# Fitting a nanobody to a PilT domain protein

How does a binder cover greasy side chains without stranding the charged groups beside them? This site on a PilT domain protein from Selenomonas poses that problem: phenylalanine, methionine, leucine and proline lie among aspartate, glutamate and lysine. All structures and binding outcomes here come from computation, not from experiment.

Target sequence: MMRILLDTNLLLDYLTEREPFYQAAYRIVLGCKNRDYEGIVAAHSIVDMFYILRKHFTNSERRKLLLAFFEILQVEAVDGEKLCTALKNGMFADFEDCLQVECAKSAAADFIITRNAKDYALSDVPILSPEQFVEKFGG

Starting nanobody sequence: EVQLVESGGGLVQPGGSLTLSCAASGFTSSILYIAWYRQAPGKKRELVAFITNVGRTYYMDSVKGRFTISRDNAKNSVYLQMNSLRAEDTAVYYCAASLVDSLSYSWGQGTLVTVSS

Structure prediction before any mutation:
């Protein structure tokens, strides 16, 4: 089964129904729910989404929405080794994106799915946009 | 643009082996990965295997352990070694390139593999 890491922004697009990005995000999350492929989210993305979603949802609503992802996605842990590796990699412009790559490696992801391919130019894990993934693998 | 040419298809007995080749030309530096798809008569085209520009591989479950995908960067070529072939592997095999800026694949013309006594 194909394994894909979903970055923070993809999941935010899904939860907030953000056009024009929602349609691809919805299809990807639905495919994960249907077990067409294994969806993965880094643990630090959960924390980031909880903070960011305060603009859209109450505390109680955010807890419910994010807990639902544990039923659909594999949540990949962030440990000291991943953090240390990401902090040492000065070639990445964004530490959090580097940490996404370390989580993708640890979870044996075949792709990272993100709207921001430029931020992942140095990734050892191949990058697809949500629209590219849907066109090529989303049925 | 990228162009792909498949070769190596043919008639083979069950349990036999074939090697398919996919030669890429054009702007090959834009290739993220090369996939092999196959389409049997009356069926939808299905993903068989892929290899990324960094050498990561994927295989569909029914071909794991029998098929091996590899690449030769010097020749801009990808190979599918098919062993222990079965009648159900009979199909037209297509290579497909996923490019950095394209939503759809660039497809080759296909090569026919027939597994029959």
């Amino acid at each position: 089964m194909m394994r894909i890491l979903l970055d923070t922004n993809l999941l935010l697009d899904y939860l907030t129904e953000r056009e024009p990005f929602y349609q691809a995000a919805y299809r990807i999350v639905l495919g994960c729910k249907n077990r067409d492929y294994e969806g993965i989210v880094a643990a630090h993305s959960i924390v980031d989404m909880f903070y960011i979603l305060r603009k859209h949802f109450t505390n109680s609503e955010r807890r419910k929405l994010l807990l639902a992802f544990f039923e659909i996605l594999q949540v990949e842990a962030v440990d000291g080794e991943k953090l240390c590796t990401a902090l040492k990699n000065g070639m990445f412009a964004d530490f959090e994106d580097c940490l996404q790559v370390e989580c993708a490696k640890s979870a044996a992801a075949d792709f990272i799915i993100t709207r921001n391919a430029k931020d992942y130019a140095l990734s050892d894990v191949p990058i697809l946009s949500p629209e590219q993934f849907v066109e090529k693998f989303g049925g | 643009e990228v162009q792909l040419v498949e070769s190596g298809g043919g008639l083979v007995q069950p349990g036999g082996s074939l090697t398919l080749s996919c030669a890429a030309s054009g702007f090959t530096s834009s290739i993220l990965y090369i996939a092999w798809y196959r389409q049997a008569p009356g069926k939808k085209r299905e993903l068989v295997a892929f290899i990324t520009n960094v050498g990561r591989t994927y295989y569909m479950d029914s071909v794991k352990g029998r098929f091996t995908i590899s690449r030769d960067n010097a020749k801009n070529s990808v190979y599918l070694q098919m062993n222990s072939l079965r009648a159900e592997d009979t199909a037209v095999y297509y290579c497909a390139a996923s490019l950095v800026d394209s939503l759809s694949y660039s497809w080759g013309q296909g090569t026919l593999v027939t597994v029959s006594s």

Residues are numbered sequentially along each chain, not by an antibody scheme.

## Y105N

What does Y105N do to the strength of the complex?

Result: It is predicted to weaken it. In the starting design, Tyr105 of the binder's CDR3 loop lies against the target's Lys136. Asparagine offers less surface to lysine's long hydrocarbon stem, a possible cause, though this design has no reliable modelled pose.

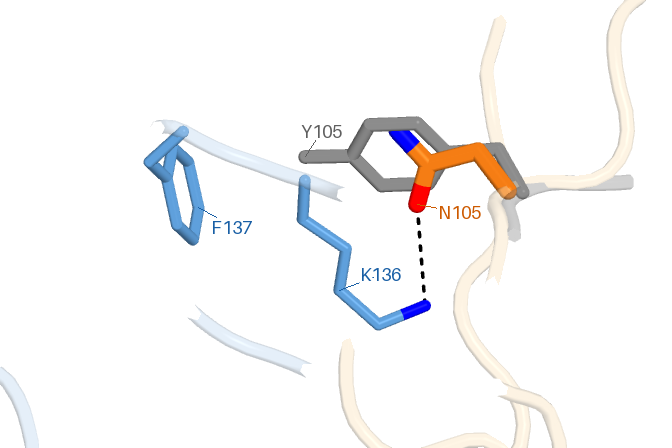
Y105N near the target's Lys136 and Phe137, with the old side chain gray, the new one orange and target residues blue. Each close-up shows one of several predicted models, with close polar atoms joined by dashes; a bond that most other predictions lack is treated as absent in the text.

## T52R

Does T52R make the binder grip the target better?

Result: No, predicted binding is far worse. Thr52 in CDR2 rests on the target's Pro126. The arginine design cannot be placed with confidence; its long, charged side chain may not fit where compact threonine sits.

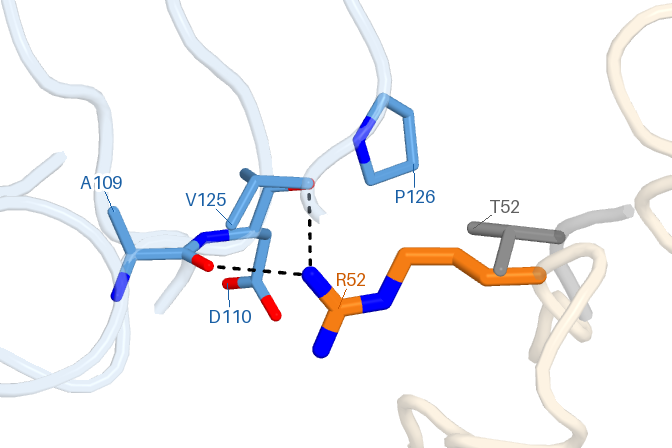
T52R beside the target's Ala109, Asp110, Val125 and Pro126.

## T52I

Does the T52I design retain less affinity than the starting design?

Result: Yes, it is predicted to retain less. Isoleucine keeps threonine's branching but adds bulk and lacks the hydroxyl. Either difference could matter beside the target's Pro126, and the pose is too uncertain to tell.

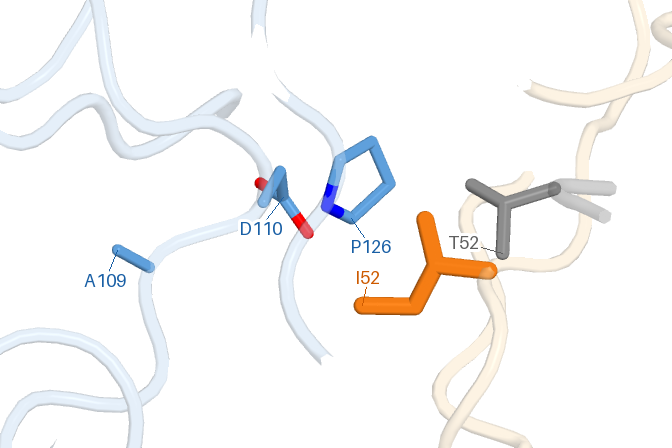
T52I with the target's Ala109, Asp110 and Pro126.

## F50I, T52Y and T57V

How do F50I, T52Y and T57V together affect the complex?

Result: They weaken it in the prediction. In CDR2, Phe50 covers the target's Met2, Phe111 and Phe137, Thr52 meets its Pro126, and Thr57 grazes its Asp110. No dependable pose emerges. Losing the ring at 50 or crowding position 52 could be responsible, but the effects cannot be separated.

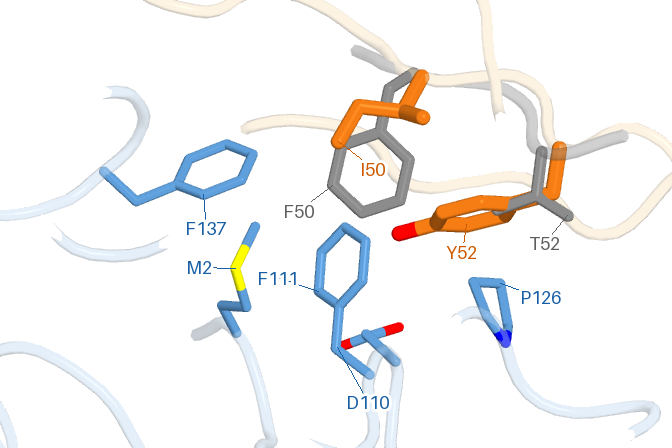
F50I and T52Y among the target's Met2, Asp110, Phe111, Pro126 and Phe137.

## S98G, V100E and L103V

Do S98G, V100E and L103V improve binding?

Result: No, computed binding is worse. In CDR3, Ser98 hydrogen-bonds to the target's Lys136, the Val100 backbone bonds to its Gln132, and Leu103 leans on its Glu131 and Gln132. The replacements remove a hydroxyl, add a charge and shorten a side chain. The new arrangement is uncertain, and any of them could contribute.

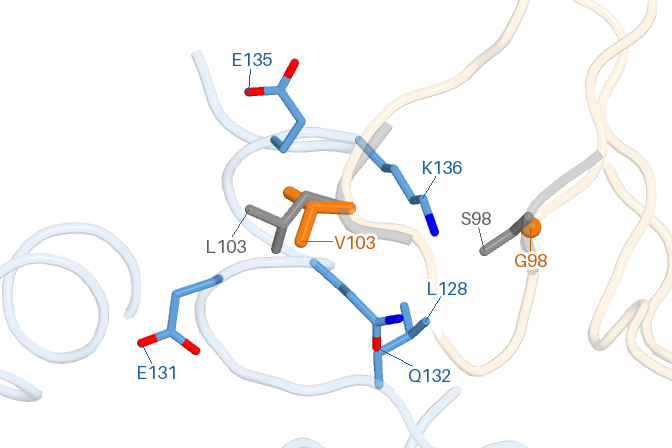
L103V and S98G near the target's Leu128, Glu131, Gln132, Glu135 and Lys136.

## S102E

Does the S102E design hold less affinity than the starting design?

Result: No, it is predicted to hold more, and becomes the best design so far. Like serine, Glu102 in CDR3 bonds through its backbone to the target's Gln132 and Lys136. The binder's neighbouring Leu103 gains contact with the target's Glu135, so the loop may sit better. No salt bridge from the glutamate appears.

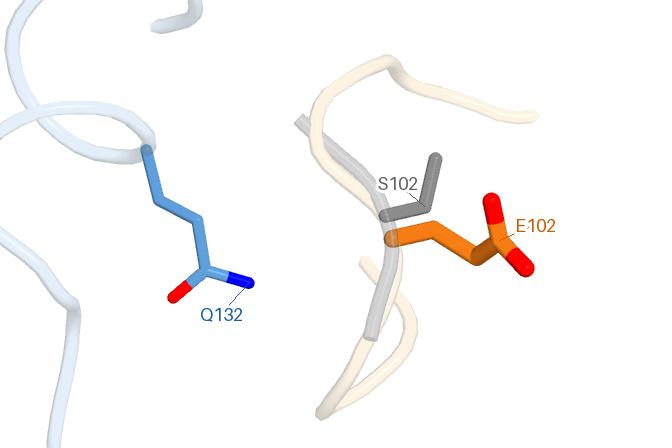
S102E beside the target's Gln132.

## T52R with Glu102

What does T52R do to the complex with Glu102 in place?

Result: It is expected to weaken it. Arginine again replaces the threonine that meets the target's Pro126, and again no trustworthy pose results. Limited room remains a plausible reason.

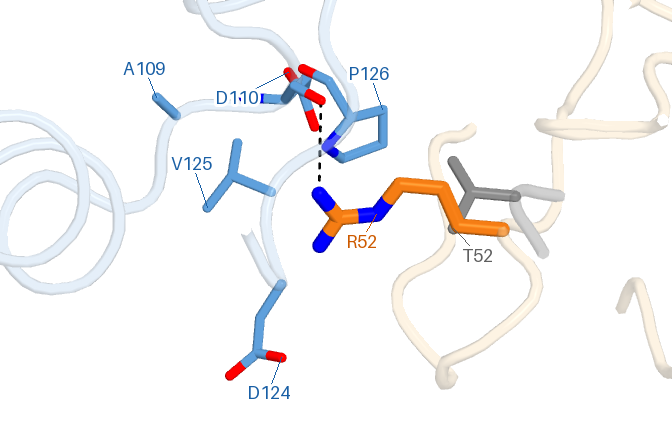
T52R near the target's Ala109, Asp110, Asp124, Val125 and Pro126.

## Y105N with Glu102

Does Y105N help the Glu102 design bind?

Result: No, modelled binding falls. Asn105 hydrogen-bonds to the target's Lys136, where tyrosine offered a flat ring. The binder's Tyr33 and Leu103 backbone also gain contacts with that lysine, and its Ser104 bonds to the target's Glu135. These gains do not explain the decline; perhaps hydrogen bonds that compete with water repay less than the ring's packing.

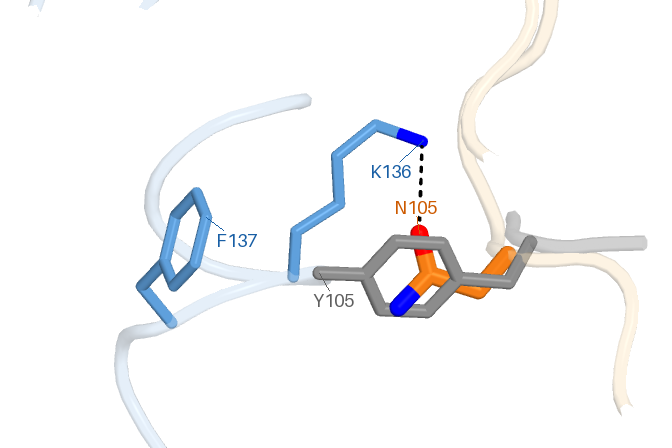
Y105N beside the target's Lys136 and Phe137.

## Y105E

Does Y105E leave less affinity than the best design so far?

Result: Yes, far less is predicted. Glutamate might seem a natural partner for the target's Lys136, but the design has no credible pose. The binder's position 105 seems to need tyrosine's broad surface more than an opposite charge.

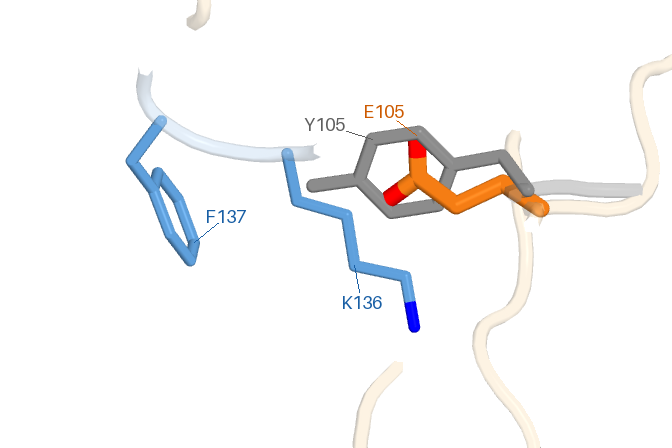
Y105E laid onto the earlier design's pose, with the target's Lys136 and Phe137.

## R56H

What does R56H do to the strength of the complex?

Result: It is predicted to strengthen it, and is carried forward with Glu102. Arg56 in CDR2 forms a salt bridge with the target's Asp110 and bonds to the backbone of its Ala108 and Ala109. Histidine makes just a hydrogen bond to Asp110, so the contacts alone do not explain the gain.

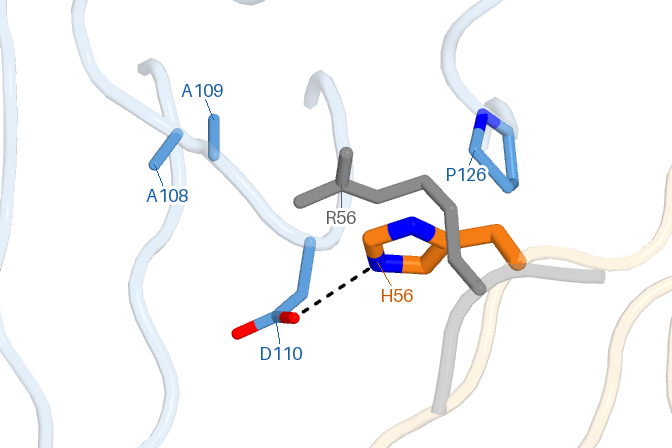
R56H near the target's Ala108, Ala109, Asp110 and Pro126.

## Y33F, H56R and Y58N

Do Y33F, H56R and Y58N make the nanobody bind better?

Result: Yes, predicted binding rises, making this the best design so far. Phe33 in CDR1 keeps tyrosine's contacts with the target's Phe111 and Phe137 and also reaches its Leu128. Arg56 restores the salt bridge to the target's Asp110. Asn58 in CDR2 still touches the target's Met2 and adds hydrogen bonds to that residue's backbone and to Asp110.

Nearby, the binder's Thr52 and Val54 gain contact with the target's Phe111 and Pro126, respectively. Shedding a hydroxyl on the greasy patch and bonding to its polar rim may both help, but no single replacement can take the credit.

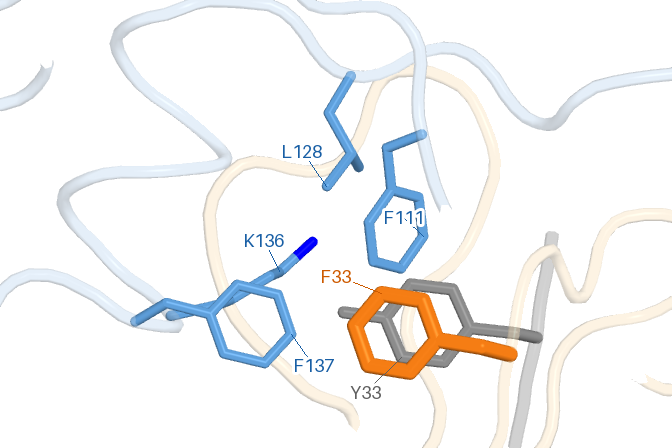
Y33F among the target's Phe111, Leu128, Lys136 and Phe137.

## F33Y, L103V and Y105N

Does a design with F33Y, L103V and Y105N retain less affinity?

Result: Yes, computed affinity is far lower. The replacements return a hydroxyl to the ring facing the greasy patch, shorten the leucine lying on the target's Glu131 and Glu135, and remove the ring from its Lys136. Y105N is unfavorable alone in earlier designs, but its share here is unknown and the pose is unreliable.

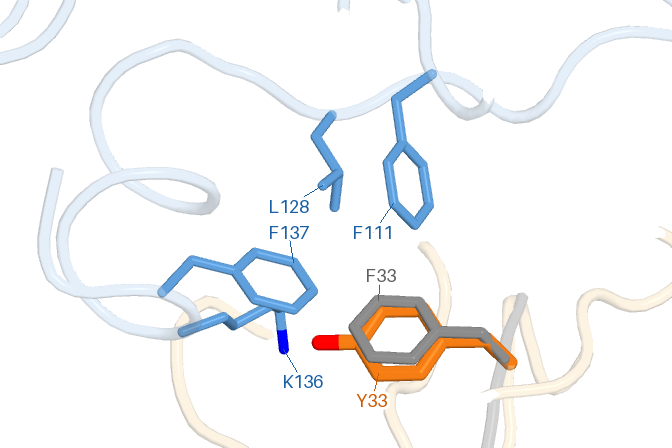
F33Y with the target's Phe111, Leu128, Lys136 and Phe137.

## R56S

How does R56S change the strength of the complex?

Result: Nothing notable is predicted, so Arg56 stays. Serine gives up the salt bridge and the contacts with the target's Ala108 and Ala109, yet hydrogen-bonds to its Asp110. The binder's Leu32 also settles against the target's Pro126 and Leu128. The positive charge at 56 appears dispensable.

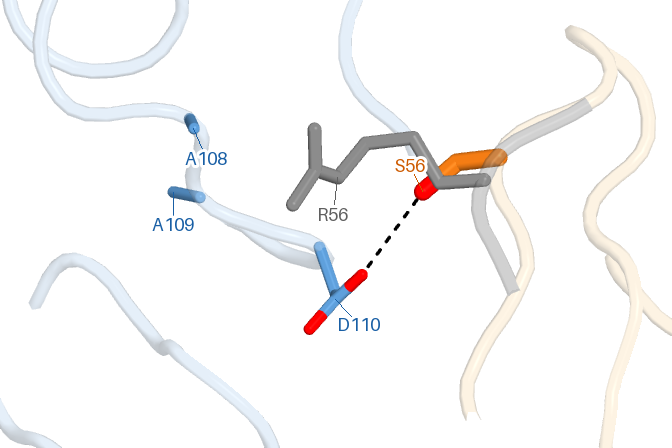
R56S beside the target's Ala108, Ala109 and Asp110.

## L32N, R56Y and Y105L

Do L32N, R56Y and Y105L improve the binder's hold?

Result: No, modelled binding is far worse. Asn32 in CDR1 bonds to the backbone of the target's Ile127, which leucine only brushes, and Leu105 still lies against its Lys136. However, Tyr56 scarcely reaches the target's Ala109 and Asp110, and the binder's Asn58 loses its packing against the target's Met2. A looser CDR2 may be the cause, though no replacement is isolated.

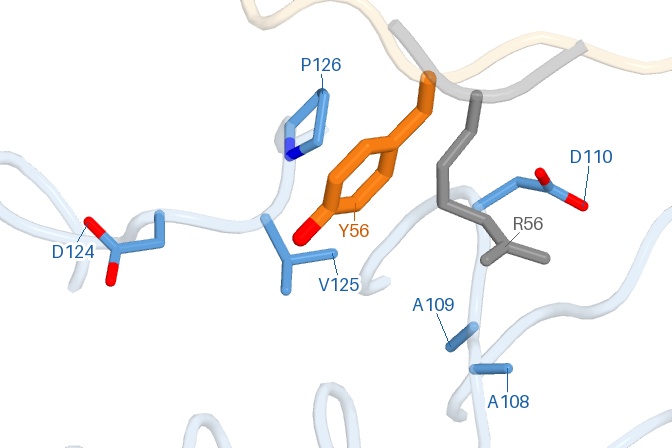
R56Y near the target's Ala108 to Asp110 and Asp124 to Pro126.

## S104G

Does the S104G design retain less affinity than the best design so far?

Result: No, it is expected to retain about the same, and Ser104 stays. Either residue at this CDR3 position only skims the target's Glu135 and Lys136. The binder's Arg56 gains a bond to the backbone of the target's Ala109, without evident benefit.

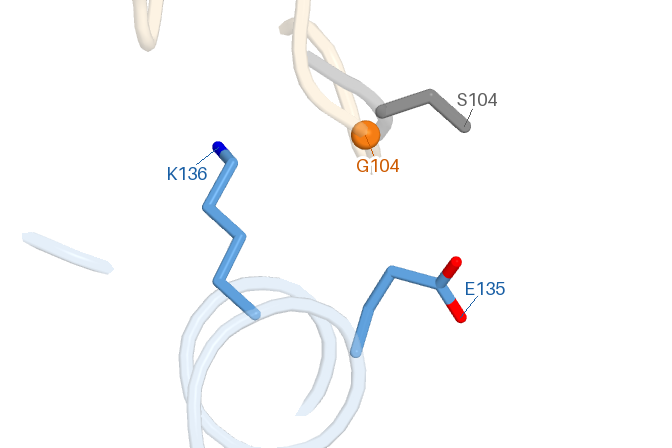
S104G beside the target's Glu135 and Lys136.

## T52A

What does T52A do to the complex?

Result: It is predicted to weaken it greatly. Thr52 nestles against the target's Phe111 and Pro126, whereas alanine hardly reaches the proline. The binder's Asn58 also loses its packing against the target's Met2. Since larger residues fare poorly too, position 52 seems to need a close fit.

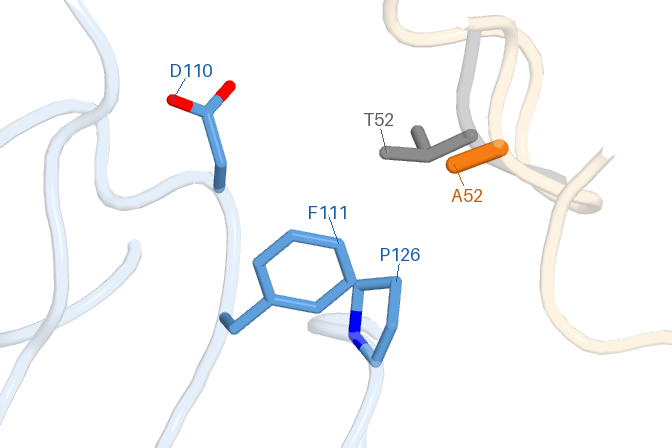
T52A with the target's Asp110, Phe111 and Pro126.

## Which design ranks highest?

The best design overall carries Y33F, Y58N and S102E. Its predicted binding is far better than the starting design's, and its interface is modelled with moderate confidence.

Final nanobody sequence: EVQLVESGGGLVQPGGSLTLSCAASGFTSSILFIAWYRQAPGKKRELVAFITNVGRTNYMDSVKGRFTISRDNAKNSVYLQMNSLRAEDTAVYYCAASLVDELSYSWGQGTLVTVSS

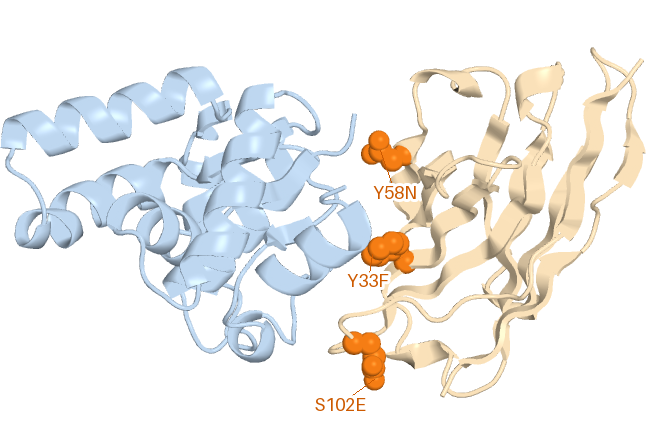
The whole final complex, with the target pale blue, the binder pale orange and side chains that differ from the start as orange spheres.

## What does this target want from a binder?

The predictions favor a nonpolar center. The binder's Phe33 and Phe50 cover the target's Phe111 and Phe137, supported by framework Leu47, while compact Thr52 and Val54 meet the target's Pro126. At the rim, they favor hydrogen-bonding partners for the target's Asp110: asparagine at binder position 58, and arginine, histidine or serine at 56. Phe33 and Asn58 are supported as a pair, not individually.

Along the target's helix, the favored binder has Glu102, lays Leu103 against the glutamates, and surrounds the target's Lys136 with the Tyr105 ring, a hydrogen bond from Ser98, and another from framework Tyr37 to the lysine's backbone.

The predictions argue against enlarging or shrinking Thr52 and against asparagine or glutamate at 105. Shortening Phe50 or Leu103, or putting tyrosine at 56, also warrants caution, although that evidence comes only from combined replacements.